The target is holo-[acyl-carrier-protein] synthase from Carboxydothermus.

Target sequence: MYSSGIDIVDVLRIKKLHERFGERFLHKIYTKGELEYAFSTKEPYLRLAARFAAKEAAAKALGTGIGKVNFKDIEVVLGTDGPELIFHGYAAKIFQEKGFTGKSLSLSHEKKVAVAICVMWRD

Starting nanobody, numbered sequentially along the chain: QVQLVESGGGLVQAGDSLRLSCAASGRVFNSGDLGWFRQAPGKERERVASIYVTVDLTDYADSVKGRFTISRDNAKRTLYLQMNTLKPEDTAVYYCAAKRYRGPAYWGQGTQVTVSS

The predicted pose of the binder on its target:
């Protein structure tokens, strides 16, 4: 059985959210590691938009959306073969309760948009 | 069609509380920037409070911080403004507003709040 989620995020929208809400936005949505990665470049908003899209896509694949599953419960890390998801808190609980045995994340972006797809499966 | 309908306005005395409601239709409620604005006679319309639904973050005008609270009920598609410790300078027509990213803004008809000394 497979479950999937996809999301597309406008990079300018993320930039405007940061401008409007400042650190409240960053610390509500992103983990420390995600912020360190995003701000290691002059143009952090593409990386922030990609992580935002990944969190939304994963929440859709879990079947919950964002709500009880918080943005920070879904963490994007860089593995040796590209971006990977780590689930914390309620996201981890739901992943286990639904019997999922694997997950995969793919990210792509252009100058102005980021897209993420998350696929989960169970035997 | 997007429609916003405010209710809950009235005449109250300074120090009283009042809760405004805004019933919203359409998709703007679930993904938009929702807010309350007010306009006193002879003054420009000003932002009072807003909530960006996607990230659940709120803003308040300095003049209302600590006294007013914006909230929403997703099941009823209703936006609220709880107004505590009302002052005569809070007297205005209060408007509910909604805007999606890259979309048009929508406004309610307004509800009058009058705070007497």
């Amino acid at each position: 059985m497979y479950s999937s989620g996809i999301d597309i995020v406008d990079v300018l929208r993320i930039k405007k959210l940061h401008e409007r809400f400042g650190e409240r936005f960053l610390h509500k949505i992103y983990t420390k590691g995600e912020l360190e990665y995003a701000f290691s470049t002059k143009e952090p908003y593409l990386r922030l938009a990609a992580r935002f899209a990944a969190k939304e896509a994963a929440a859709k694949a879990l079947g919950t959306g964002i709500g009880k599953v918080n943005f920070k419960d879904i963490e994007v890390v860089l593995g040796t073969d590209g971006p990977e998801l780590i689930f914390h808190g309620y996201a981890a609980k739901i992943f286990q309760e639904k019997g999922f045995t694997g997950k995969s994340l793919s990210l792509s972006h252009e100058k102005k948009v980021a897209v993420a797809i998350c696929v989960m499966w169970r035997d | 069609q997007v429609q916003l309908v405010e209710s809950g306005g009235g005449l109250v005395q300074a120090g009283d509380s009042l809760r405004l409601s805004c019933a919203a239709s359409g998709r703007v409620f679930n993904s938009g920037d929702l807010g309350w604005f007010r306009q006193a006679p002879g003054k420009e319309r000003e932002r009072v409070a807003s909530i960006y639904v996607t990230v659940d973050l709120t803003d308040y005008a300095d003049s209302v911080k600590g006294r007013f609270t914006i909230s929403r009920d997703n099941a009823k598609r209703t936006l609220y403004l709880q107004m505590n410790t009302l002052k005569p300078e809070d007297t205005a027509v209060y408007y509910c507003a909604a805007k999606r990213y890259r979309g048009p803004a929508y406004w309610g008809q307004g509800t009058q709040v009058t705070v007497s000394s």

All structures and outcomes here come from computed predictions, not from measurements.

## Variant 1

Suppose a colleague expects Asp59→Trp/Arg102→Lys to weaken the starting nanobody's binding. Do you agree?

Result: Yes, predicted binding is weaker, and the starting design remains the current lead. In CDR3, Lys102 preserves the salt bridge to target Asp10. In CDR2, Trp59 lies against target Arg20 and Phe21 but cannot replace aspartate's salt bridge to that arginine, which also loses its hydrogen bond from binder Ser50. Those losses probably explain the decline.

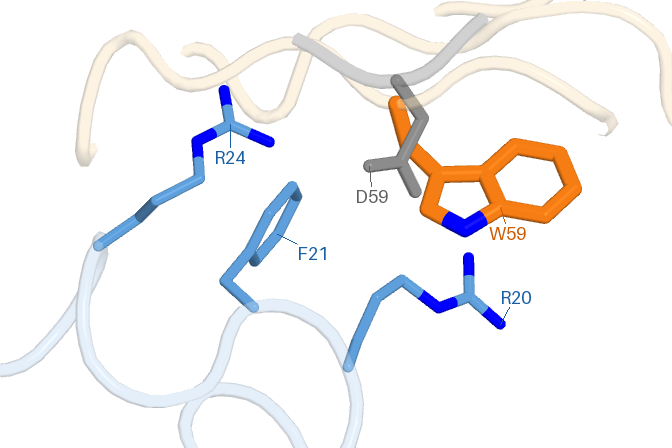
Asp59→Trp, with the old side chain gray, the new one orange, and target Arg20, Phe21 and Arg24 blue. In every panel, a dashed line is a polar contact in that particular model; some don't hold up in repeat predictions, and the text doesn't count them.

## Variant 2

In which direction does binding move with Ser50→Thr/Asp59→Arg?

Result: Sharply downward, in the prediction. Arg59 puts a positive charge beside target Arg20, likely turning attraction into repulsion. Thr50 lacks serine's hydrogen bond to that arginine, and binder Asp33 loses its salt bridge to it.

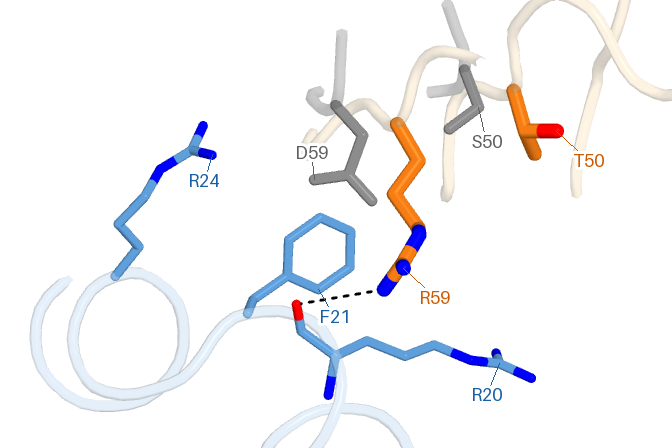
Asp59→Arg/Ser50→Thr near target Arg20, Phe21 and Arg24.

## Variant 3

What happens if we go with Thr54→Ile/Thr58→Ser?

Result: Predicted binding improves, and this becomes the current lead. Ile54 gives up a hydrogen bond to target Arg13 but stays against target Phe52, while Ser58 keeps the backbone hydrogen bond to target Arg24. Isoleucine may suit its aromatic neighbour, but no new contact explains the gain.

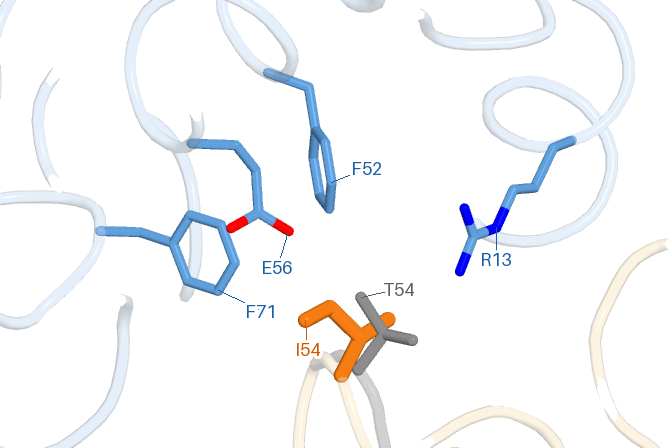
Thr54→Ile among target Arg13, Phe52, Glu56 and Phe71.

## Variant 4

Does Ser31→Thr/Tyr52→Glu/Tyr101→Phe bind more tightly or more loosely than the current lead?

Result: More tightly, as modelled, so all three substitutions carry forward. Glu52 replaces tyrosine's hydrogen bond to target Arg13 with a salt bridge, still touching target Leu17 and Phe21. Phe101 loses a hydrogen bond to target Asp10 but extends its packing to target Leu12 and Lys16. Either change could help; binder position 31, in CDR1, has no stable contact before or after.

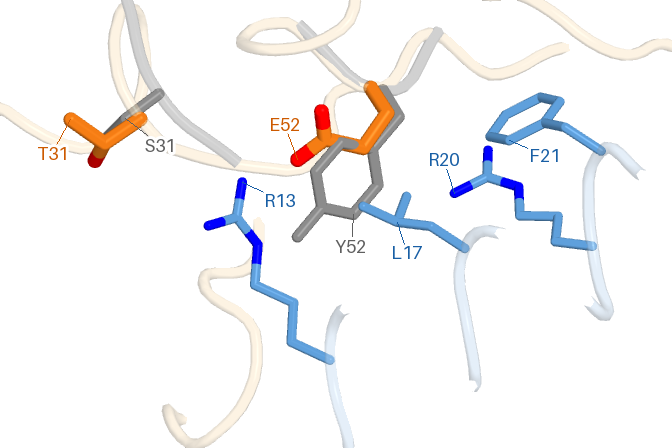
Tyr52→Glu/Ser31→Thr with target Arg13, Leu17, Arg20 and Phe21.

## Variant 5

How does Ser50→Val/Ser58→Gly/Asp59→Asn compare with the current lead?

Result: It is predicted to bind far more weakly. Gly58 retains the backbone bond to target Arg24, so suspicion falls on the contacts with target Arg20. Val50 only grazes the arginine that serine hydrogen-bonds, and neutral Asn59 offers it a hydrogen bond in place of a salt bridge.

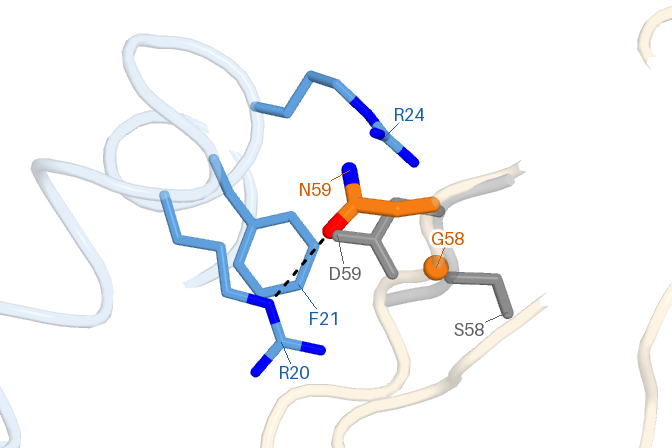
Asp59→Asn/Ser58→Gly beside target Arg20, Phe21 and Arg24.

## Variant 6

A colleague expects weaker binding from Ile54→Thr/Val55→Ile/Phe101→Tyr. What is your opinion?

Result: Predicted binding is comparable, and the current lead stays. The larger Ile55 additionally reaches target Phe21 and Phe71. However, Thr54 trades packing against target Phe52 for a hydrogen bond to target Arg13, Tyr101 leaves target Leu12 and Lys16, and binder Glu52 loses its salt bridge. Gains and losses may cancel.

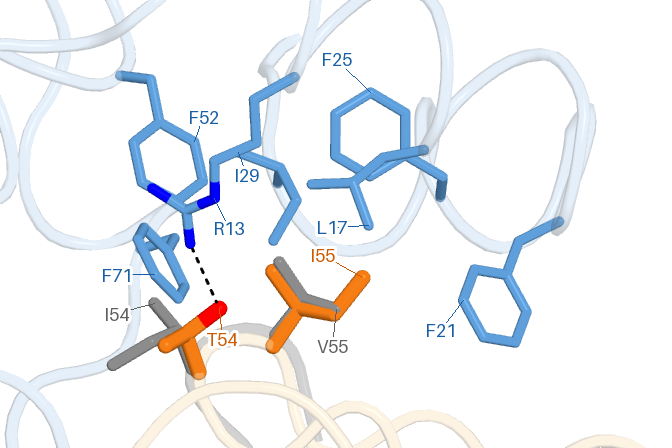
Val55→Ile/Ile54→Thr with target residues including Arg13, Phe21, Phe52 and Phe71.

## Variant 7

Which way does Leu57→Phe/Asp59→Gly shift binding?

Result: Computed binding falls steeply. Without a side chain, Gly59 loses both the salt bridge to target Arg20 and the packing against target Phe21. Phe57 lacks leucine's contact with target Phe25, and binder Val55 leaves target Leu17 and Phe52, suggesting that the hydrophobic fit suffers too.

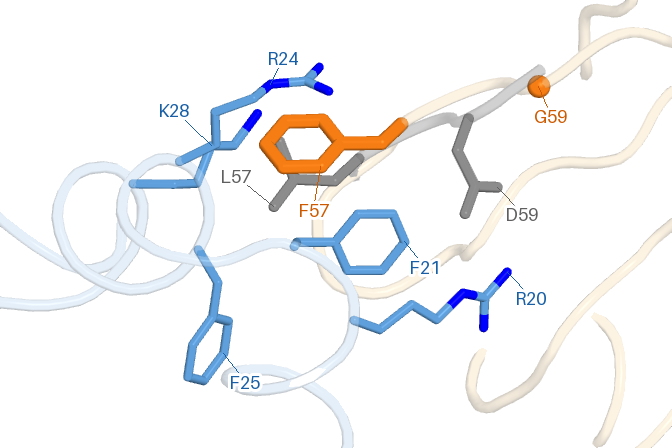
Leu57→Phe/Asp59→Gly with target Arg20, Phe21, Arg24, Phe25 and Lys28.

## Variant 8

What becomes of binding with Ser50→Asn/Leu57→Ile?

Result: It gets much weaker in the model. Asn50 still hydrogen-bonds to target Arg20, and Ile57 keeps leucine's partners. Yet binder Asp59 abandons target Arg20 and Phe21 for a salt bridge with target Arg24. Even conservative substitutions may do harm by redirecting a neighbour.

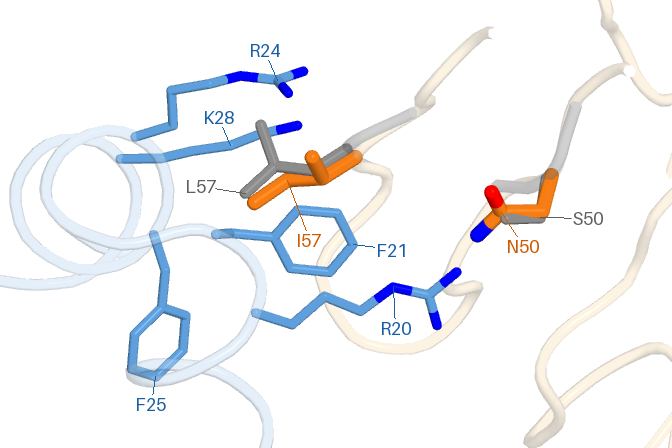
Leu57→Ile/Ser50→Asn with target Arg20, Phe21, Arg24, Phe25 and Lys28.

## Variant 9

Would you expect a tighter or looser hold from Asp33→Asn/Asp59→Ser/Arg102→Trp?

Result: Far looser, by prediction. Replacing the two aspartates removes both salt bridges to target Arg20. Trp102 packs against and hydrogen-bonds to target Asp10, but cannot pair with its charge as arginine does. The combined loss of charge pairing is the likely cause.

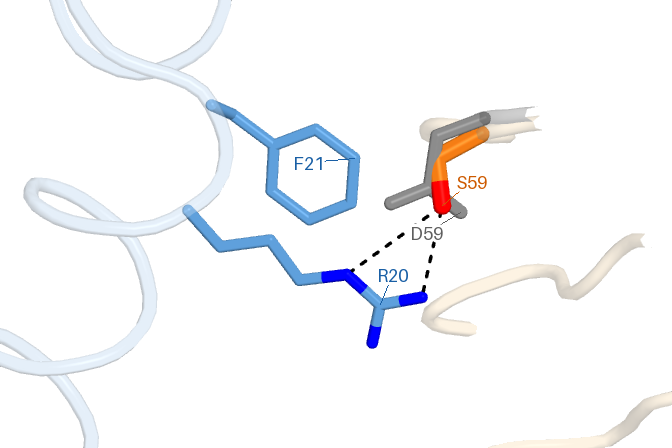
Asp59→Ser beside target Arg20 and Phe21.

## Variant 10

How would you describe the binding of Asp33→Ala/Leu57→Phe relative to the current lead?

Result: Modelled binding is much weaker. Ala33 cannot form aspartate's salt bridge to target Arg20. Phe57 retains leucine's partners, but binder Val55 loses target Leu17, Phe52 and its backbone bond to target Lys28. Val55 is disturbed in both Phe57 variants, so the bulkier ring may displace the loop.

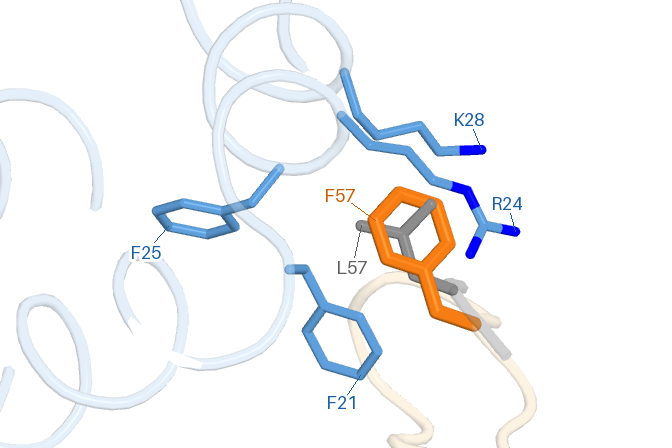
Leu57→Phe among target Phe21, Arg24, Phe25 and Lys28.

## Variant 11

Is it true, as a colleague thinks, that Asp56→Ile/Asp59→Gln binds more poorly than the current lead?

Result: Yes, predicted binding is far poorer. The substitutions remove the charges that pair with target Lys28 and Arg20, respectively. This variant cannot be placed reliably on the target, so its new contacts are unknown.

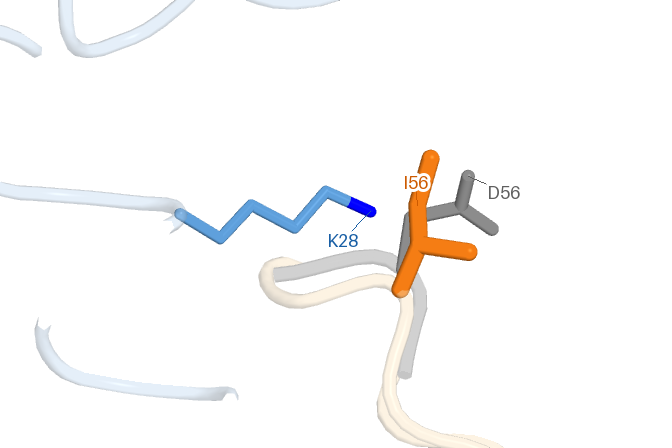
Asp56→Ile near target Lys28, with the variant laid onto the current lead's pose.

## Variant 12

What is the direction of any change with Glu52→Gln/Ile54→Leu/Asp56→Gly?

Result: Downward, as computed. Gln52 preserves glutamate's packing but loses the salt bridge to target Arg13. Gly56 keeps the backbone bond to target Lys28 without the salt bridge. Leu54 touches target Arg13 as well as Phe52, apparently too little to compensate.

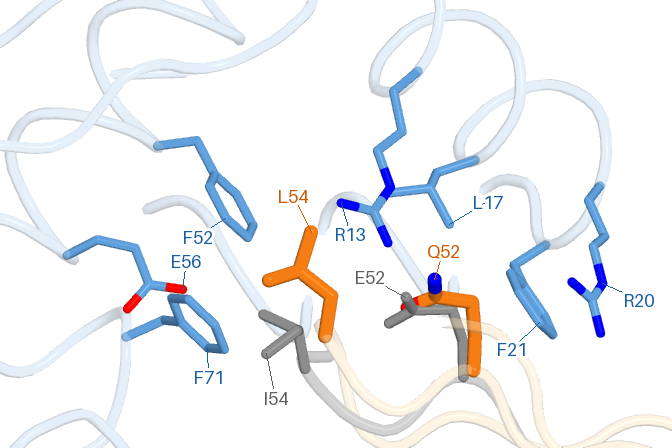
Glu52→Gln/Ile54→Leu with target residues including Arg13, Leu17, Phe21 and Phe52.

## Variant 13

What happens if we choose Asp33→Glu/Ser58→Pro?

Result: Predicted binding gets much weaker. Glu33 keeps the salt bridge to target Arg20, and Pro58 the backbone bond to target Arg24, so these contacts do not explain the drop. Binder framework Arg47 now approaches target Arg20, though like charges being close does not establish the cause.

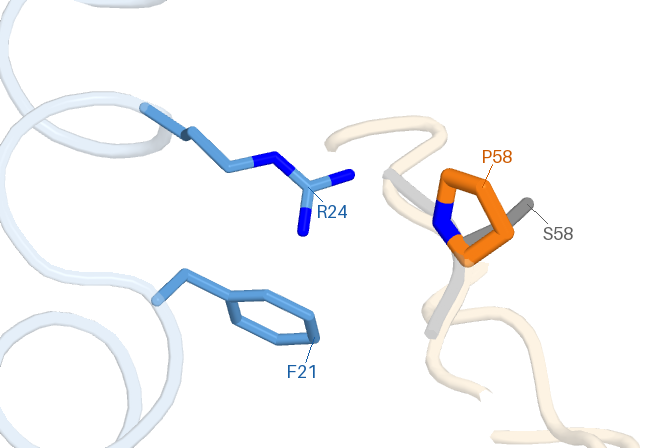
Ser58→Pro beside target Phe21 and Arg24.

## Variant 14

Can you tell whether Ile54→Ser/Asp56→Thr binds more tightly or more loosely?

Result: Neither; it is predicted to bind about as well, and the current lead stays. Ser54 exchanges packing against target Phe52 for a hydrogen bond to target Arg13, perhaps offsetting that arginine's lost salt bridge with binder Glu52. Thr56 holds target Lys28 through the backbone alone, suggesting that aspartate's salt bridge there is dispensable.

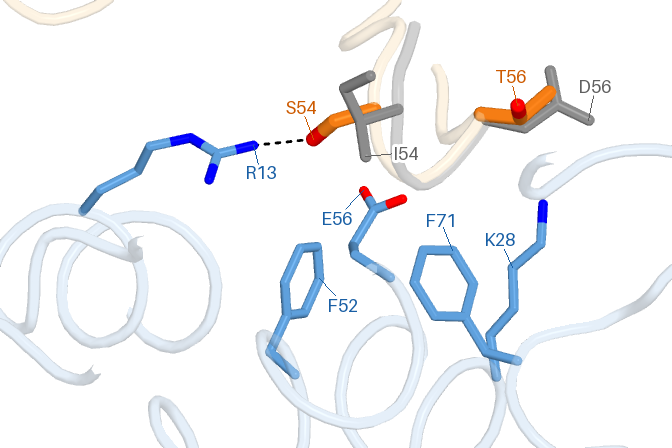
Ile54→Ser/Asp56→Thr with target residues including Arg13, Lys28 and Phe52.

## Variant 15

How does Ser58→Phe/Asp59→Gln fare against the current lead?

Result: It binds more weakly in the prediction. Phe58 maintains the backbone bond to target Arg24. Gln59 leaves target Phe21 and reduces the salt bridge with target Arg20 to a hydrogen bond, while binder Arg47 comes near that arginine. The missing negative charge is again a plausible cause.

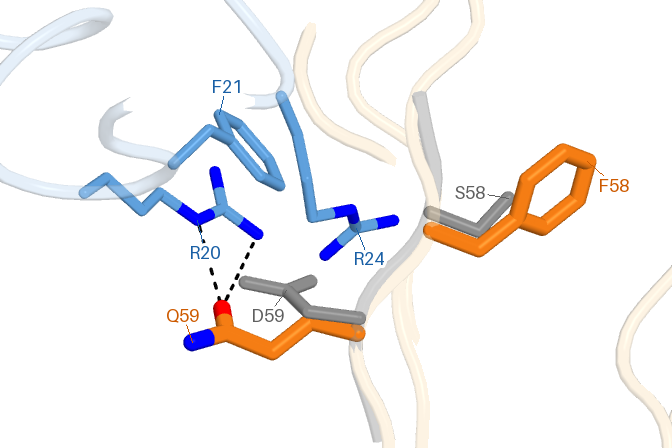
Asp59→Gln/Ser58→Phe near target Arg20, Phe21 and Arg24.

## Variant 16

A colleague thinks Val53→Ala/Arg100→Glu weakens binding. Would you agree?

Result: No, predicted binding is stronger, and both substitutions are kept. Neither position contacts the target steadily, before or after. Elsewhere, binder Glu52 gains a salt bridge to target Arg20, and binder Thr31 a backbone hydrogen bond to target Arg13, although binder Arg47 sits near target Arg20. The benefit seems indirect, perhaps from loop adjustment or a more negative binder facing a positive surface.

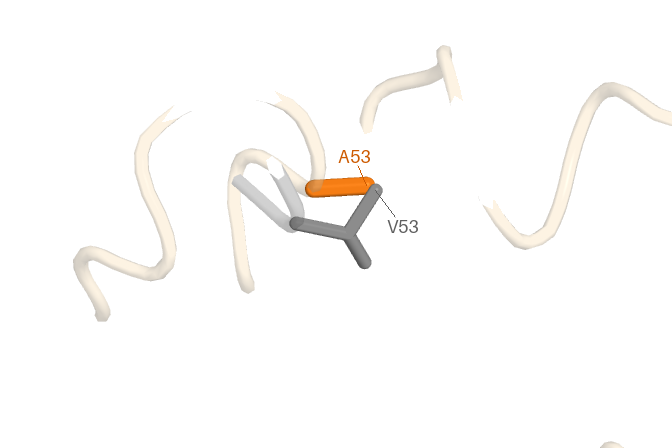
Val53→Ala, with no target residue close enough to draw.

## What this target wants

Variant 16 is the best overall, predicted to bind far better than the starting nanobody. It carries Ser31→Thr/Tyr52→Glu/Val53→Ala/Thr54→Ile/Thr58→Ser/Arg100→Glu/Tyr101→Phe.

Final sequence: QVQLVESGGGLVQAGDSLRLSCAASGRVFNTGDLGWFRQAPGKERERVASIEAIVDLSDYADSVKGRFTISRDNAKRTLYLQMNTLKPEDTAVYYCAAKEFRGPAYWGQGTQVTVSS

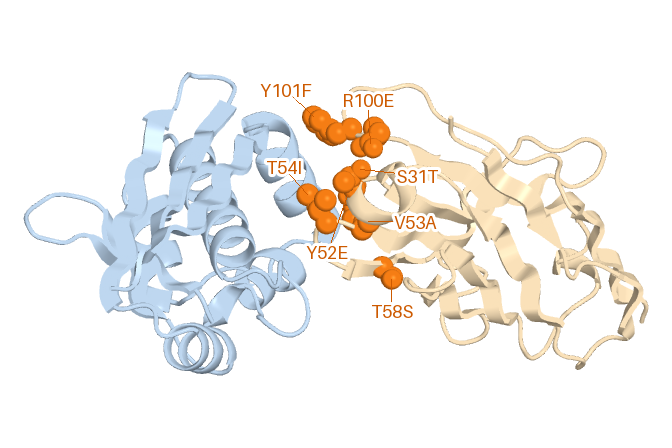
The final complex, with the target pale blue, the binder pale orange, and side chains that differ from the start as orange spheres.

The predictions favor acidic side chains facing the target's arginines: binder Asp33 and Asp59 pair with target Arg20, and binder Glu52 with both target Arg13 and Arg20. Binder Arg102 supplies a positive partner for target Asp10.

They also favor fitted hydrophobic packing on the target's helices: binder Val55 against Leu17, Phe25, Ile29 and Phe52, binder Leu57 against Phe21 and Phe25, and binder Phe101 against Leu12. Binder position 54 appears to accept isoleucine or a small hydroxyl side chain, while positions 56 and 58 bond through their backbones.

The predictions argue against replacing binder Asp33, Ser50, Leu57 or Asp59, since every variant that does so fares worse, even with a similar side chain. Because substitutions always come in groups here, each preference remains an inference.